Recognition of a response regulator receiver by a nanobody

A cysteine on a strand of the target, a response regulator receiver from Desulfurispirillum indicum, lay against side chains from both CDR1 and CDR2 of the starting nanobody. Around it were nonpolar helix residues, accessible backbone groups and several carboxylates.

Target sequence: MEVEEILKNKSVLIVEDEPLTRQMLARILSFRVGEVIVAANGKEGLELFHSRNPDIILSDLEMPVMNGADMIRAIRQVSPDKPIVVITAFDDDEHLACEADCVLVKPIFKKELLGVLAAVAQKL

Starting nanobody sequence: DVQLVESGGGLVQPGGSLRLSCAASESISRFHMLAWYRQGPGEQRELVAVILRGGGIYYADSVKGRFTISRDNAKNMVYLLMSNLRPEDTAVYYCNRNINGPWGQGTQVTVSS

Predicted starting complex, target first:
Amino acid sequence: MEVEEILKNKSVLIVEDEPLTRQMLARILSFRVGEVIVAANGKEGLELFHSRNPDIILSDLEMPVMNGADMIRAIRQVSPDKPIVVITAFDDDEHLACEADCVLVKPIFKKELLGVLAAVAQKL
Amino acid sequence: DVQLVESGGGLVQPGGSLRLSCAASESISRFHMLAWYRQGPGEQRELVAVILRGGGIYYADSVKGRFTISRDNAKNMVYLLMSNLRPEDTAVYYCNRNINGPWGQGTQVTVSS
Repeated sequence: MEVEEILKNKSVLIVEDEPLTRQMLARILSFRVGEVIVAANGKEGLELFHSRNPDIILSDLEMPVMNGADMIRAIRQVSPDKPIVVITAFDDDEHLACEADCVLVKPIFKKELLGVLAAVAQKL
Repeated sequence: DVQLVESGGGLVQPGGSLRLSCAASESISRFHMLAWYRQGPGEQRELVAVILRGGGIYYADSVKGRFTISRDNAKNMVYLLMSNLRPEDTAVYYCNRNINGPWGQGTQVTVSS
């Protein structure tokens, strides 16, 4: 499958504070990408971005400690082209992620998520 | 809420071509994602193609190489050029920003000899 072929050697950093959602996203990506890296908040996400240099970032916006918008802004200062996909509960939060490559609205559907990740990976 | 109106469907022979259009009620340049979906008789709605604001494109395996998605931000239009059509492409086609709705009426494509 072309989606799996594009993604099979990519690392994805998942940044999501809700443990069940984080686990669900990691499970969706298991056996589809080369590596799944998880973070529970924007601060941890930013640290892992710097230390692990993931190929793609998949982040929620609404997180304690450091929200997703602030994390994305910090990443863009050092890596303007890093593929970033945002997940949000509401359509009206889309403008808060204006620097992301794509915004997906919950609930997350596996085929749509994988399609979007493949589309942003084309920047690599 | 933005309204997306699909058109361009019709009856076509196998191997034929159609261009579907999707007209938006407001500027599409600010949307991160636009996509075509389809729903065949008795089937669940499925993703067909995605176009991202930055230019990234995805096609479902069933249509790759035969369909082309494009957008014209100046005209607030999204297109799906379908070629080498097959009977299994028969469906109502929808344009949307994400799979969670809301959905328009769609446009019927029927591929039949």

All structures and effects on binding were computed from a model's assessment of the interface, not measured. Numbering is sequential along each chain and follows no antibody scheme. Every substitution was in the binder, and each mutant was made from and compared with the current lead, the best design up to that point.

1. Asn98His changed a CDR3 residue that grazed target Val105 and Glu112. The modelled interaction was essentially unchanged, and the substitution was not kept. The histidine rested against Val105, while binder Asn100 traded a hydrogen bond to the backbone of target Pro107 for one to Lys106, suggesting a rearrangement without net gain.

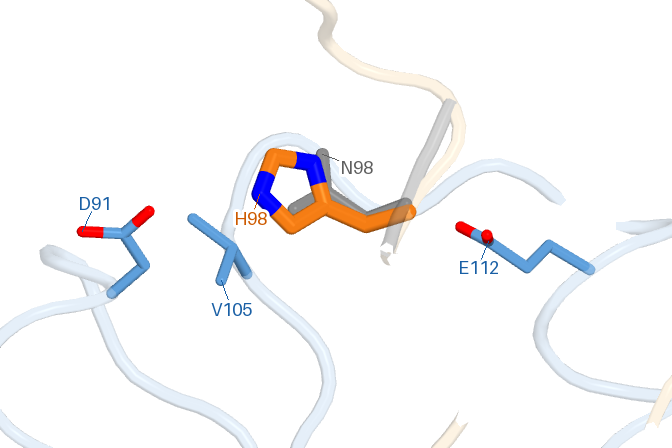
Asn98His near target Asp91, Val105 and Glu112, with the old side chain gray, the new one orange and target residues blue. Throughout, dashed lines are the polar contacts of just the one model drawn; only those that persist from model to model count as bonds in the text.

2. His32Tyr replaced a CDR1 histidine that lay against target Glu94, Cys102 and Val103 and hydrogen-bonded to the backbone of Ala97 and Ala100. It was predicted to destabilize the complex severely and was dropped. No reliable pose emerged, so contacts could not explain the loss.

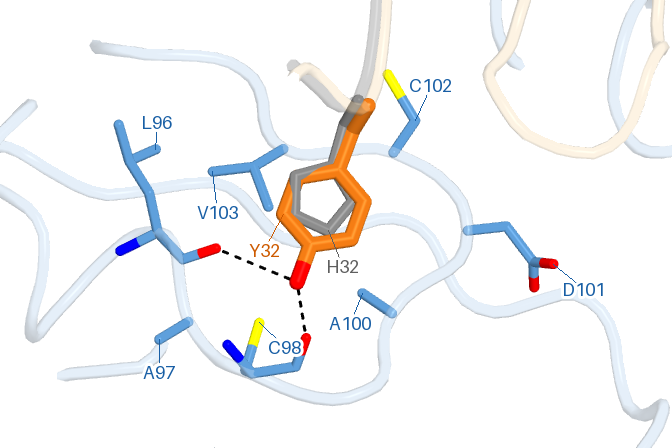
His32Tyr beside target Ala97, Ala100, Cys102 and Val103.

3. His32Tyr/Gly56Gln replaced the same histidine along with a CDR2 glycine that only brushed target Ala119. This mutant outperformed the starting design in silico and became the current lead. Tyr32 hydrogen-bonded to the backbone of target Leu96 and Cys98 and covered Ala100, Cys102 and Val103. Gln56 lay along target Ala119, Gln122 and Lys123, and binder Arg97 gained a salt bridge to target Asp93. Only the glutamine distinguished this mutant from the previous one, so its hold on the helix probably steadied a pose that suited the tyrosine.

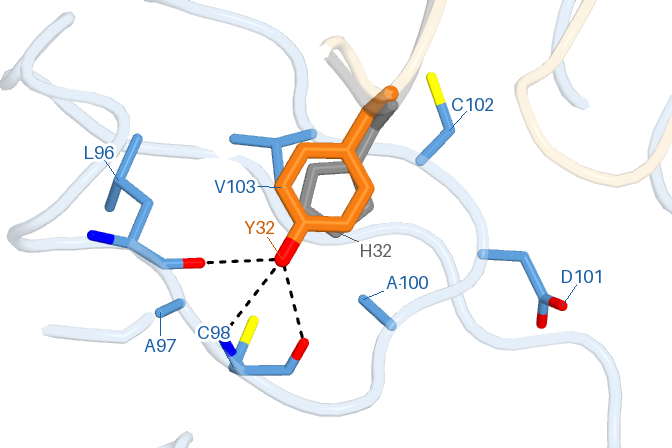
His32Tyr beside target Leu96, Cys98, Ala100, Cys102 and Val103.

4. Gln56Arg put a positive charge where glutamine had met target Ala119, Gln122 and Lys123. The modelled interaction became much weaker, and Gln56 stayed. The binder could not be placed with confidence, possibly because arginine was too long or was repelled by target Lys123.

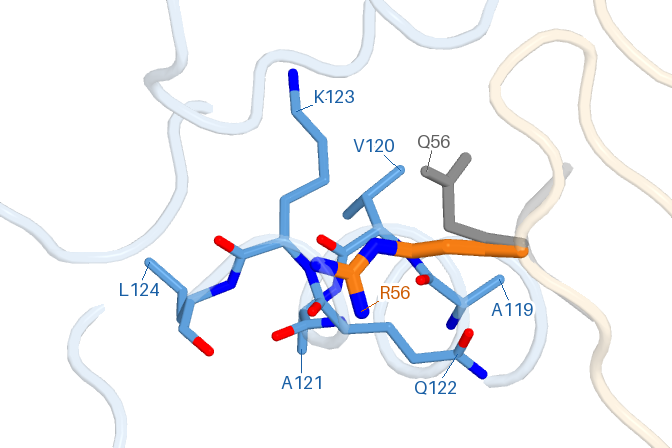
Gln56Arg laid onto the earlier pose, near target Ala119, Gln122 and Lys123.

5. Leu52Gln/Tyr58Trp altered a CDR2 leucine that touched target Cys102, Ala119 and Val120, and a tyrosine that touched target Val3, Gly115 and Ala118. The mutant underperformed badly in silico and was discarded. Its pose was uncertain, and either an amide on a nonpolar patch or a bulkier ring against the helix could have been responsible.

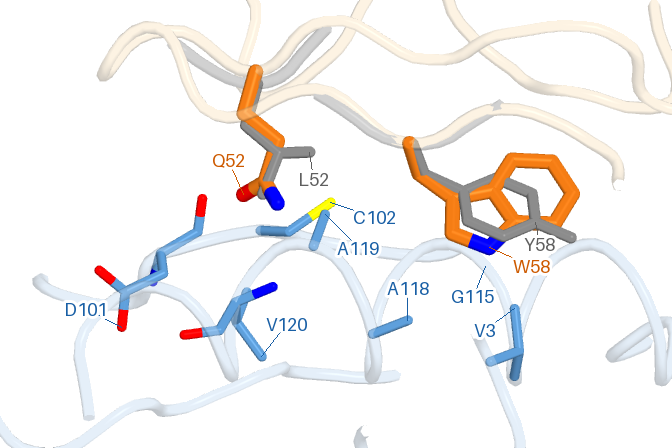
Leu52Gln/Tyr58Trp laid onto the earlier pose, near target Val3, Cys102, Gly115 and Ala119.

6. Ile57His/Asn100Tyr changed two hydrogen-bonding residues: Ile57 bonded through its backbone to target Gln122, and Asn100 to the backbone of target Val105 and Pro107. A large destabilization was predicted, and the current lead stood. No dependable pose remained. Losing the asparagine's compact amide may have mattered, but the two effects could not be separated.

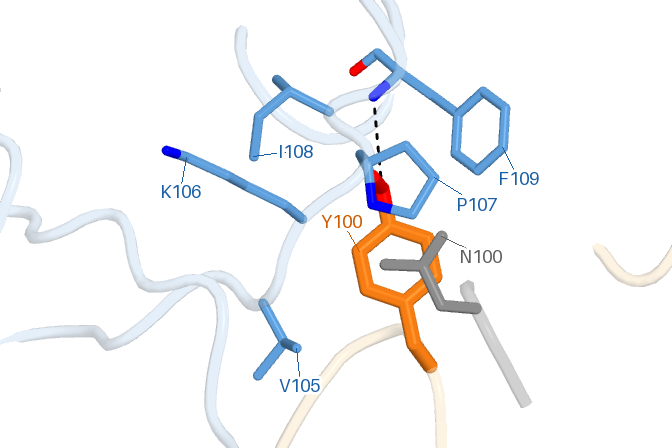
Asn100Tyr near target Val105, Pro107 and Phe109.

7. Gln56Gly/Ile99Glu removed the side chain lying along target Ala119, Gln122 and Lys123, and replaced a CDR3 isoleucine seated against target Phe109 and Glu112. The modelled interaction weakened sharply, so neither was kept. Gly56 scarcely reached Ala119. Glu99 retained the Phe109 contact and a backbone hydrogen bond to Glu112, but brought its own negative charge close to that carboxylate. Lost packing and repulsion probably both contributed.

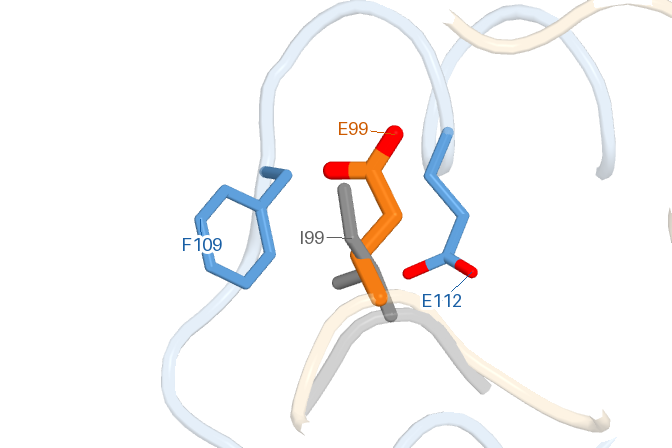
Ile99Glu beside target Phe109 and Glu112.

8. Leu52Gly deleted the side chain that met target Cys102, Ala119 and Val120. This was predicted to destabilize the complex greatly, and leucine was retained. The mutant had no well-defined pose, plausibly because glycine left a hydrophobic space between strand and helix unfilled.

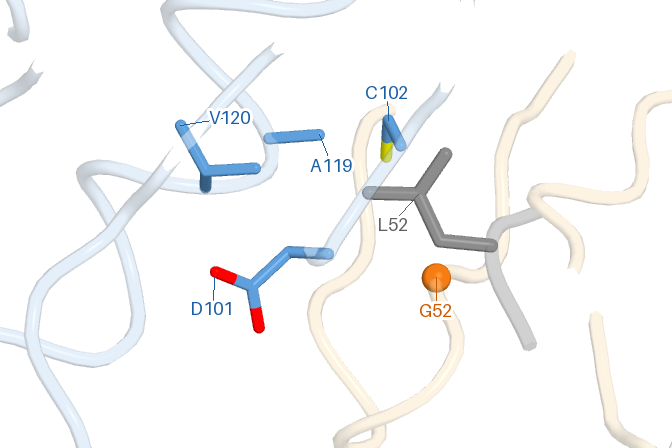
Leu52Gly facing target Cys102, Ala119 and Val120.

9. Tyr32Glu/Asn100Ser replaced two residues that hydrogen-bonded to the target backbone, the tyrosine at Leu96 and Cys98 and the asparagine at Val105 and Pro107. In silico the mutant fell far below the current lead and was set aside. Its placement was unresolved. Glutamate may have suited the acidic surroundings poorly, and serine may have been too short to preserve the bonds.

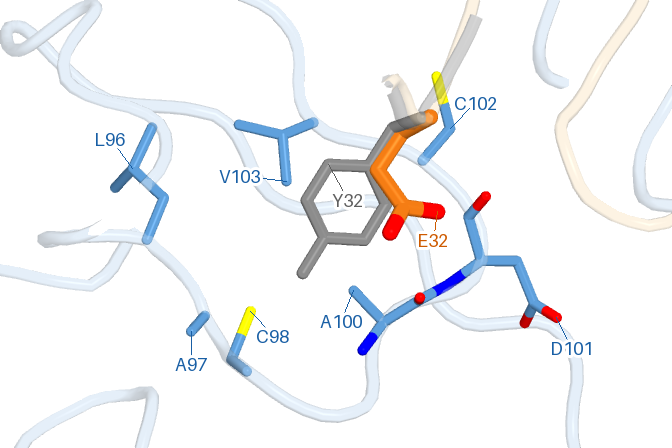
Tyr32Glu laid onto the earlier pose, near target Leu96, Cys98, Asp101 and Cys102.

10. Ile57Gln/Asn100Met changed the isoleucine bonded to target Gln122 and the asparagine bonded to target Val105 and Pro107. The result was a much weaker modelled interaction, and the pair was dropped. No trustworthy pose was obtained. Methionine cannot reproduce an amide's hydrogen bonds, although Gln57 could also have caused the loss.

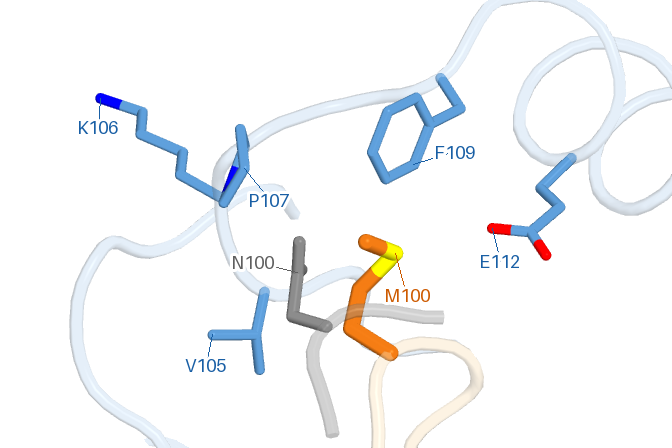
Asn100Met near target Val105, Pro107 and Phe109.

11. Tyr59Leu/Asn98His replaced a CDR2 tyrosine with no persistent target contact and the asparagine that grazed target Val105 and Glu112. The pair was predicted to stabilize the complex and was carried forward. The contacts did not explain why: Leu59 made no lasting contact, His98 only brushed Glu112, and binder Arg97 and Asn100 lost bonds to target Asp93 and Pro107, respectively.

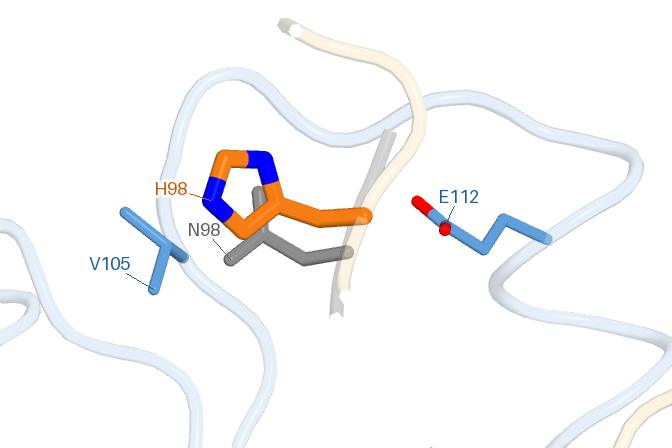
Asn98His near target Val105 and Glu112.

12. Tyr32Gln/Leu52Pro altered two neighbours of target Cys102, the tyrosine also touching target Val103 and the leucine Ala119 and Val120. The mutant underperformed the current lead by a wide margin in silico and was discarded. It lacked a credible pose, perhaps because nonpolar cover over the cysteine was lost or because proline distorted CDR2.

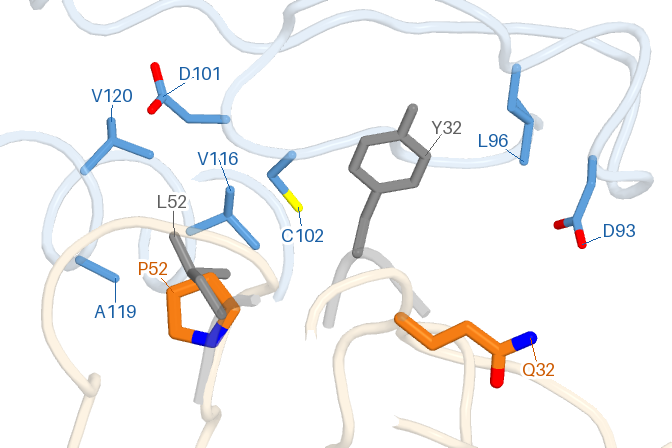
Tyr32Gln/Leu52Pro laid onto the earlier pose, near target Leu96, Cys102, Ala119 and Val120.

13. Leu52Lys introduced a charge where leucine met target Cys102, Ala119 and Val120. The modelled interaction became far weaker, and Leu52 stayed. The pose was again uncertain, but the cost of burying an ammonium group among nonpolar residues was a likely cause.

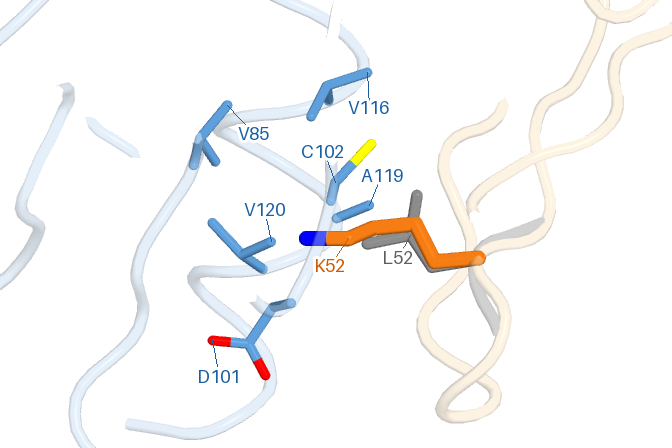
Leu52Lys laid onto the earlier pose, near target Cys102, Val116, Ala119 and Val120.

14. Arg30Asp/Tyr32Val changed a CDR1 arginine with no regular partner and the tyrosine that spanned target Leu96, Cys98, Cys102 and Val103. Strong destabilization was predicted, and neither was adopted. Asp30 found no steady partner, while Val32 touched target Asp101 and Cys102 without the tyrosine's hydrogen bonds. Binder Met33, Gln56 and Tyr58 lost helix contacts as Ile99 gained strand contacts, suggesting a shift to a poorer fit.

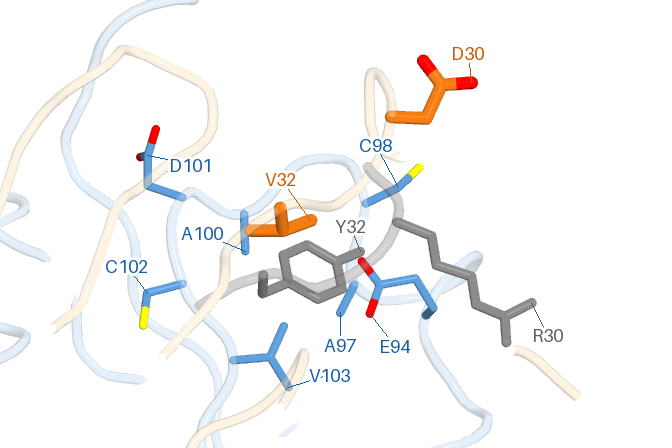
Arg30Asp/Tyr32Val near target Glu94, Asp101, Cys102 and Val103.

15. Arg30His/Asn100Tyr replaced the same arginine and an asparagine that, in the current lead, only skimmed target Val105, Lys106, Pro107 and Phe109. The mutant underperformed in silico and was not kept. His30 grazed target Asp93, and Tyr100 lay against target Pro107 and bonded to its backbone. Binder Met33, however, lost contact with target Val116, so accommodating the ring may have cost packing elsewhere.

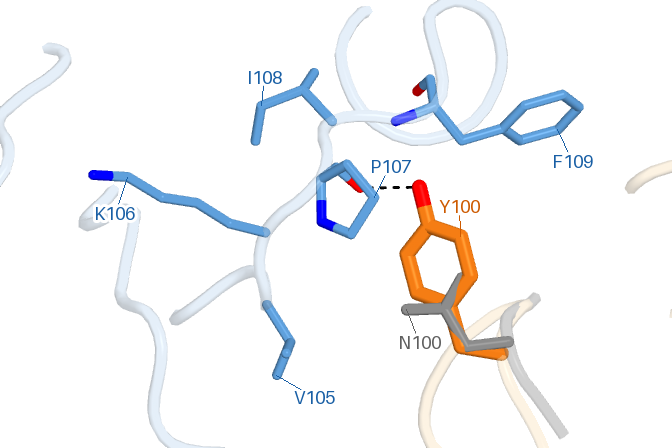
Asn100Tyr beside target Val105, Lys106, Pro107 and Phe109.

16. Gly101Ala added a methyl group to a CDR3 residue without sustained target contact. The modelled interaction grew stronger, and this mutant became the current lead. The alanine made no steady contact either, but binder His98 gained a hydrogen bond to target Asp91, and binder Asn100 settled against target Pro107 and bonded to its backbone. Being less flexible than glycine, alanine may have held the loop in a suitable shape.

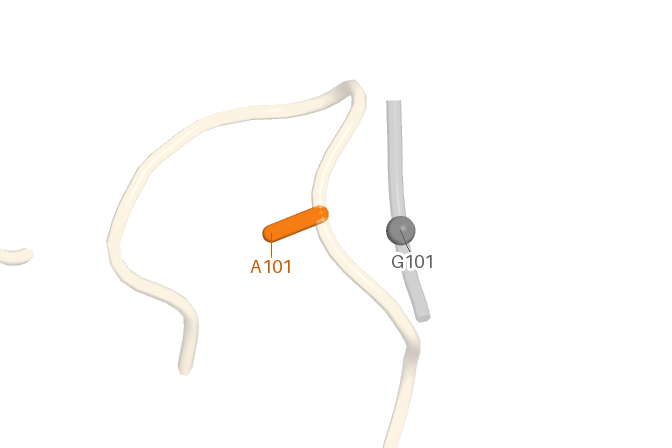
Gly101Ala with the old binder laid onto the new pose and no target residue close enough to draw.

17. Phe31Met/His98Asn changed a CDR1 phenylalanine with no lasting contact and the histidine that bonded to target Asp91 and touched Val105. Predicted stability was about the same, and the current lead remained. Met31 found no partner, Asn98 only brushed target Val105 and Glu112, and binder Arg30 lost a salt bridge to target Asp93. The lost contacts apparently contributed little.

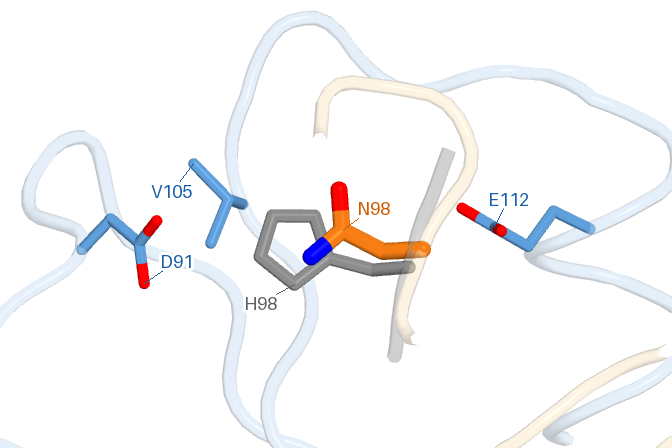
His98Asn near target Asp91, Val105 and Glu112.

18. Arg30Asn replaced the arginine that paired with target Asp93. The mutant performed on a par with the current lead in silico and was not adopted. Asn30 made no persistent contact, suggesting that the salt bridge was dispensable, as ion pairs exposed to water often are.

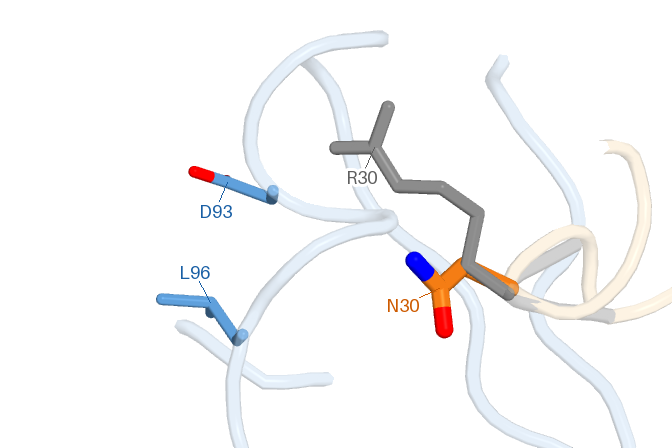
Arg30Asn near target Asp93 and Leu96.

The best design was mutant 16, which carried His32Tyr/Gly56Gln/Tyr59Leu/Asn98His/Gly101Ala. It far outperformed the starting nanobody in silico, and its interface was predicted with confidence.

Final nanobody sequence: DVQLVESGGGLVQPGGSLRLSCAASESISRFYMLAWYRQGPGEQRELVAVILRGGQIYLADSVKGRFTISRDNAKNMVYLLMSNLRPEDTAVYYCNRHINAPWGQGTQVTVSS

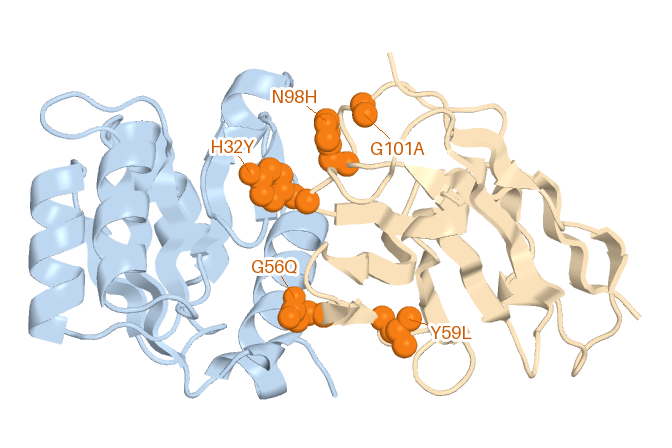
The final complex, with the target pale blue, the binder pale orange and side chains that differ from the start as orange spheres.

The predictions favored a binder that covered target Cys102 and the adjoining helix. Binder position 52 called for a nonpolar side chain such as leucine, since glycine and lysine were each very costly alone. Tyrosine at 32 combined ring packing with hydrogen bonds to the target backbone, but was favored only alongside glutamine at 56, which lay against the helix. In CDR3, nonpolar Ile99 and the small amide of Asn100 appeared preferable, although both were varied only in double mutants, as were Ile57 and Tyr58 in CDR2. Alanine at binder position 101 helped without a steady contact of its own, whereas the contacts of binder Arg30 and His98 seemed optional. Binder Met33, Tyr37 and Arg97 also lined the interface but went untested. The predictions argued against a cavity or positive charge at 52, arginine at 56, glycine at 56 when Tyr32 was present and, less certainly, an acidic side chain next to target Glu112.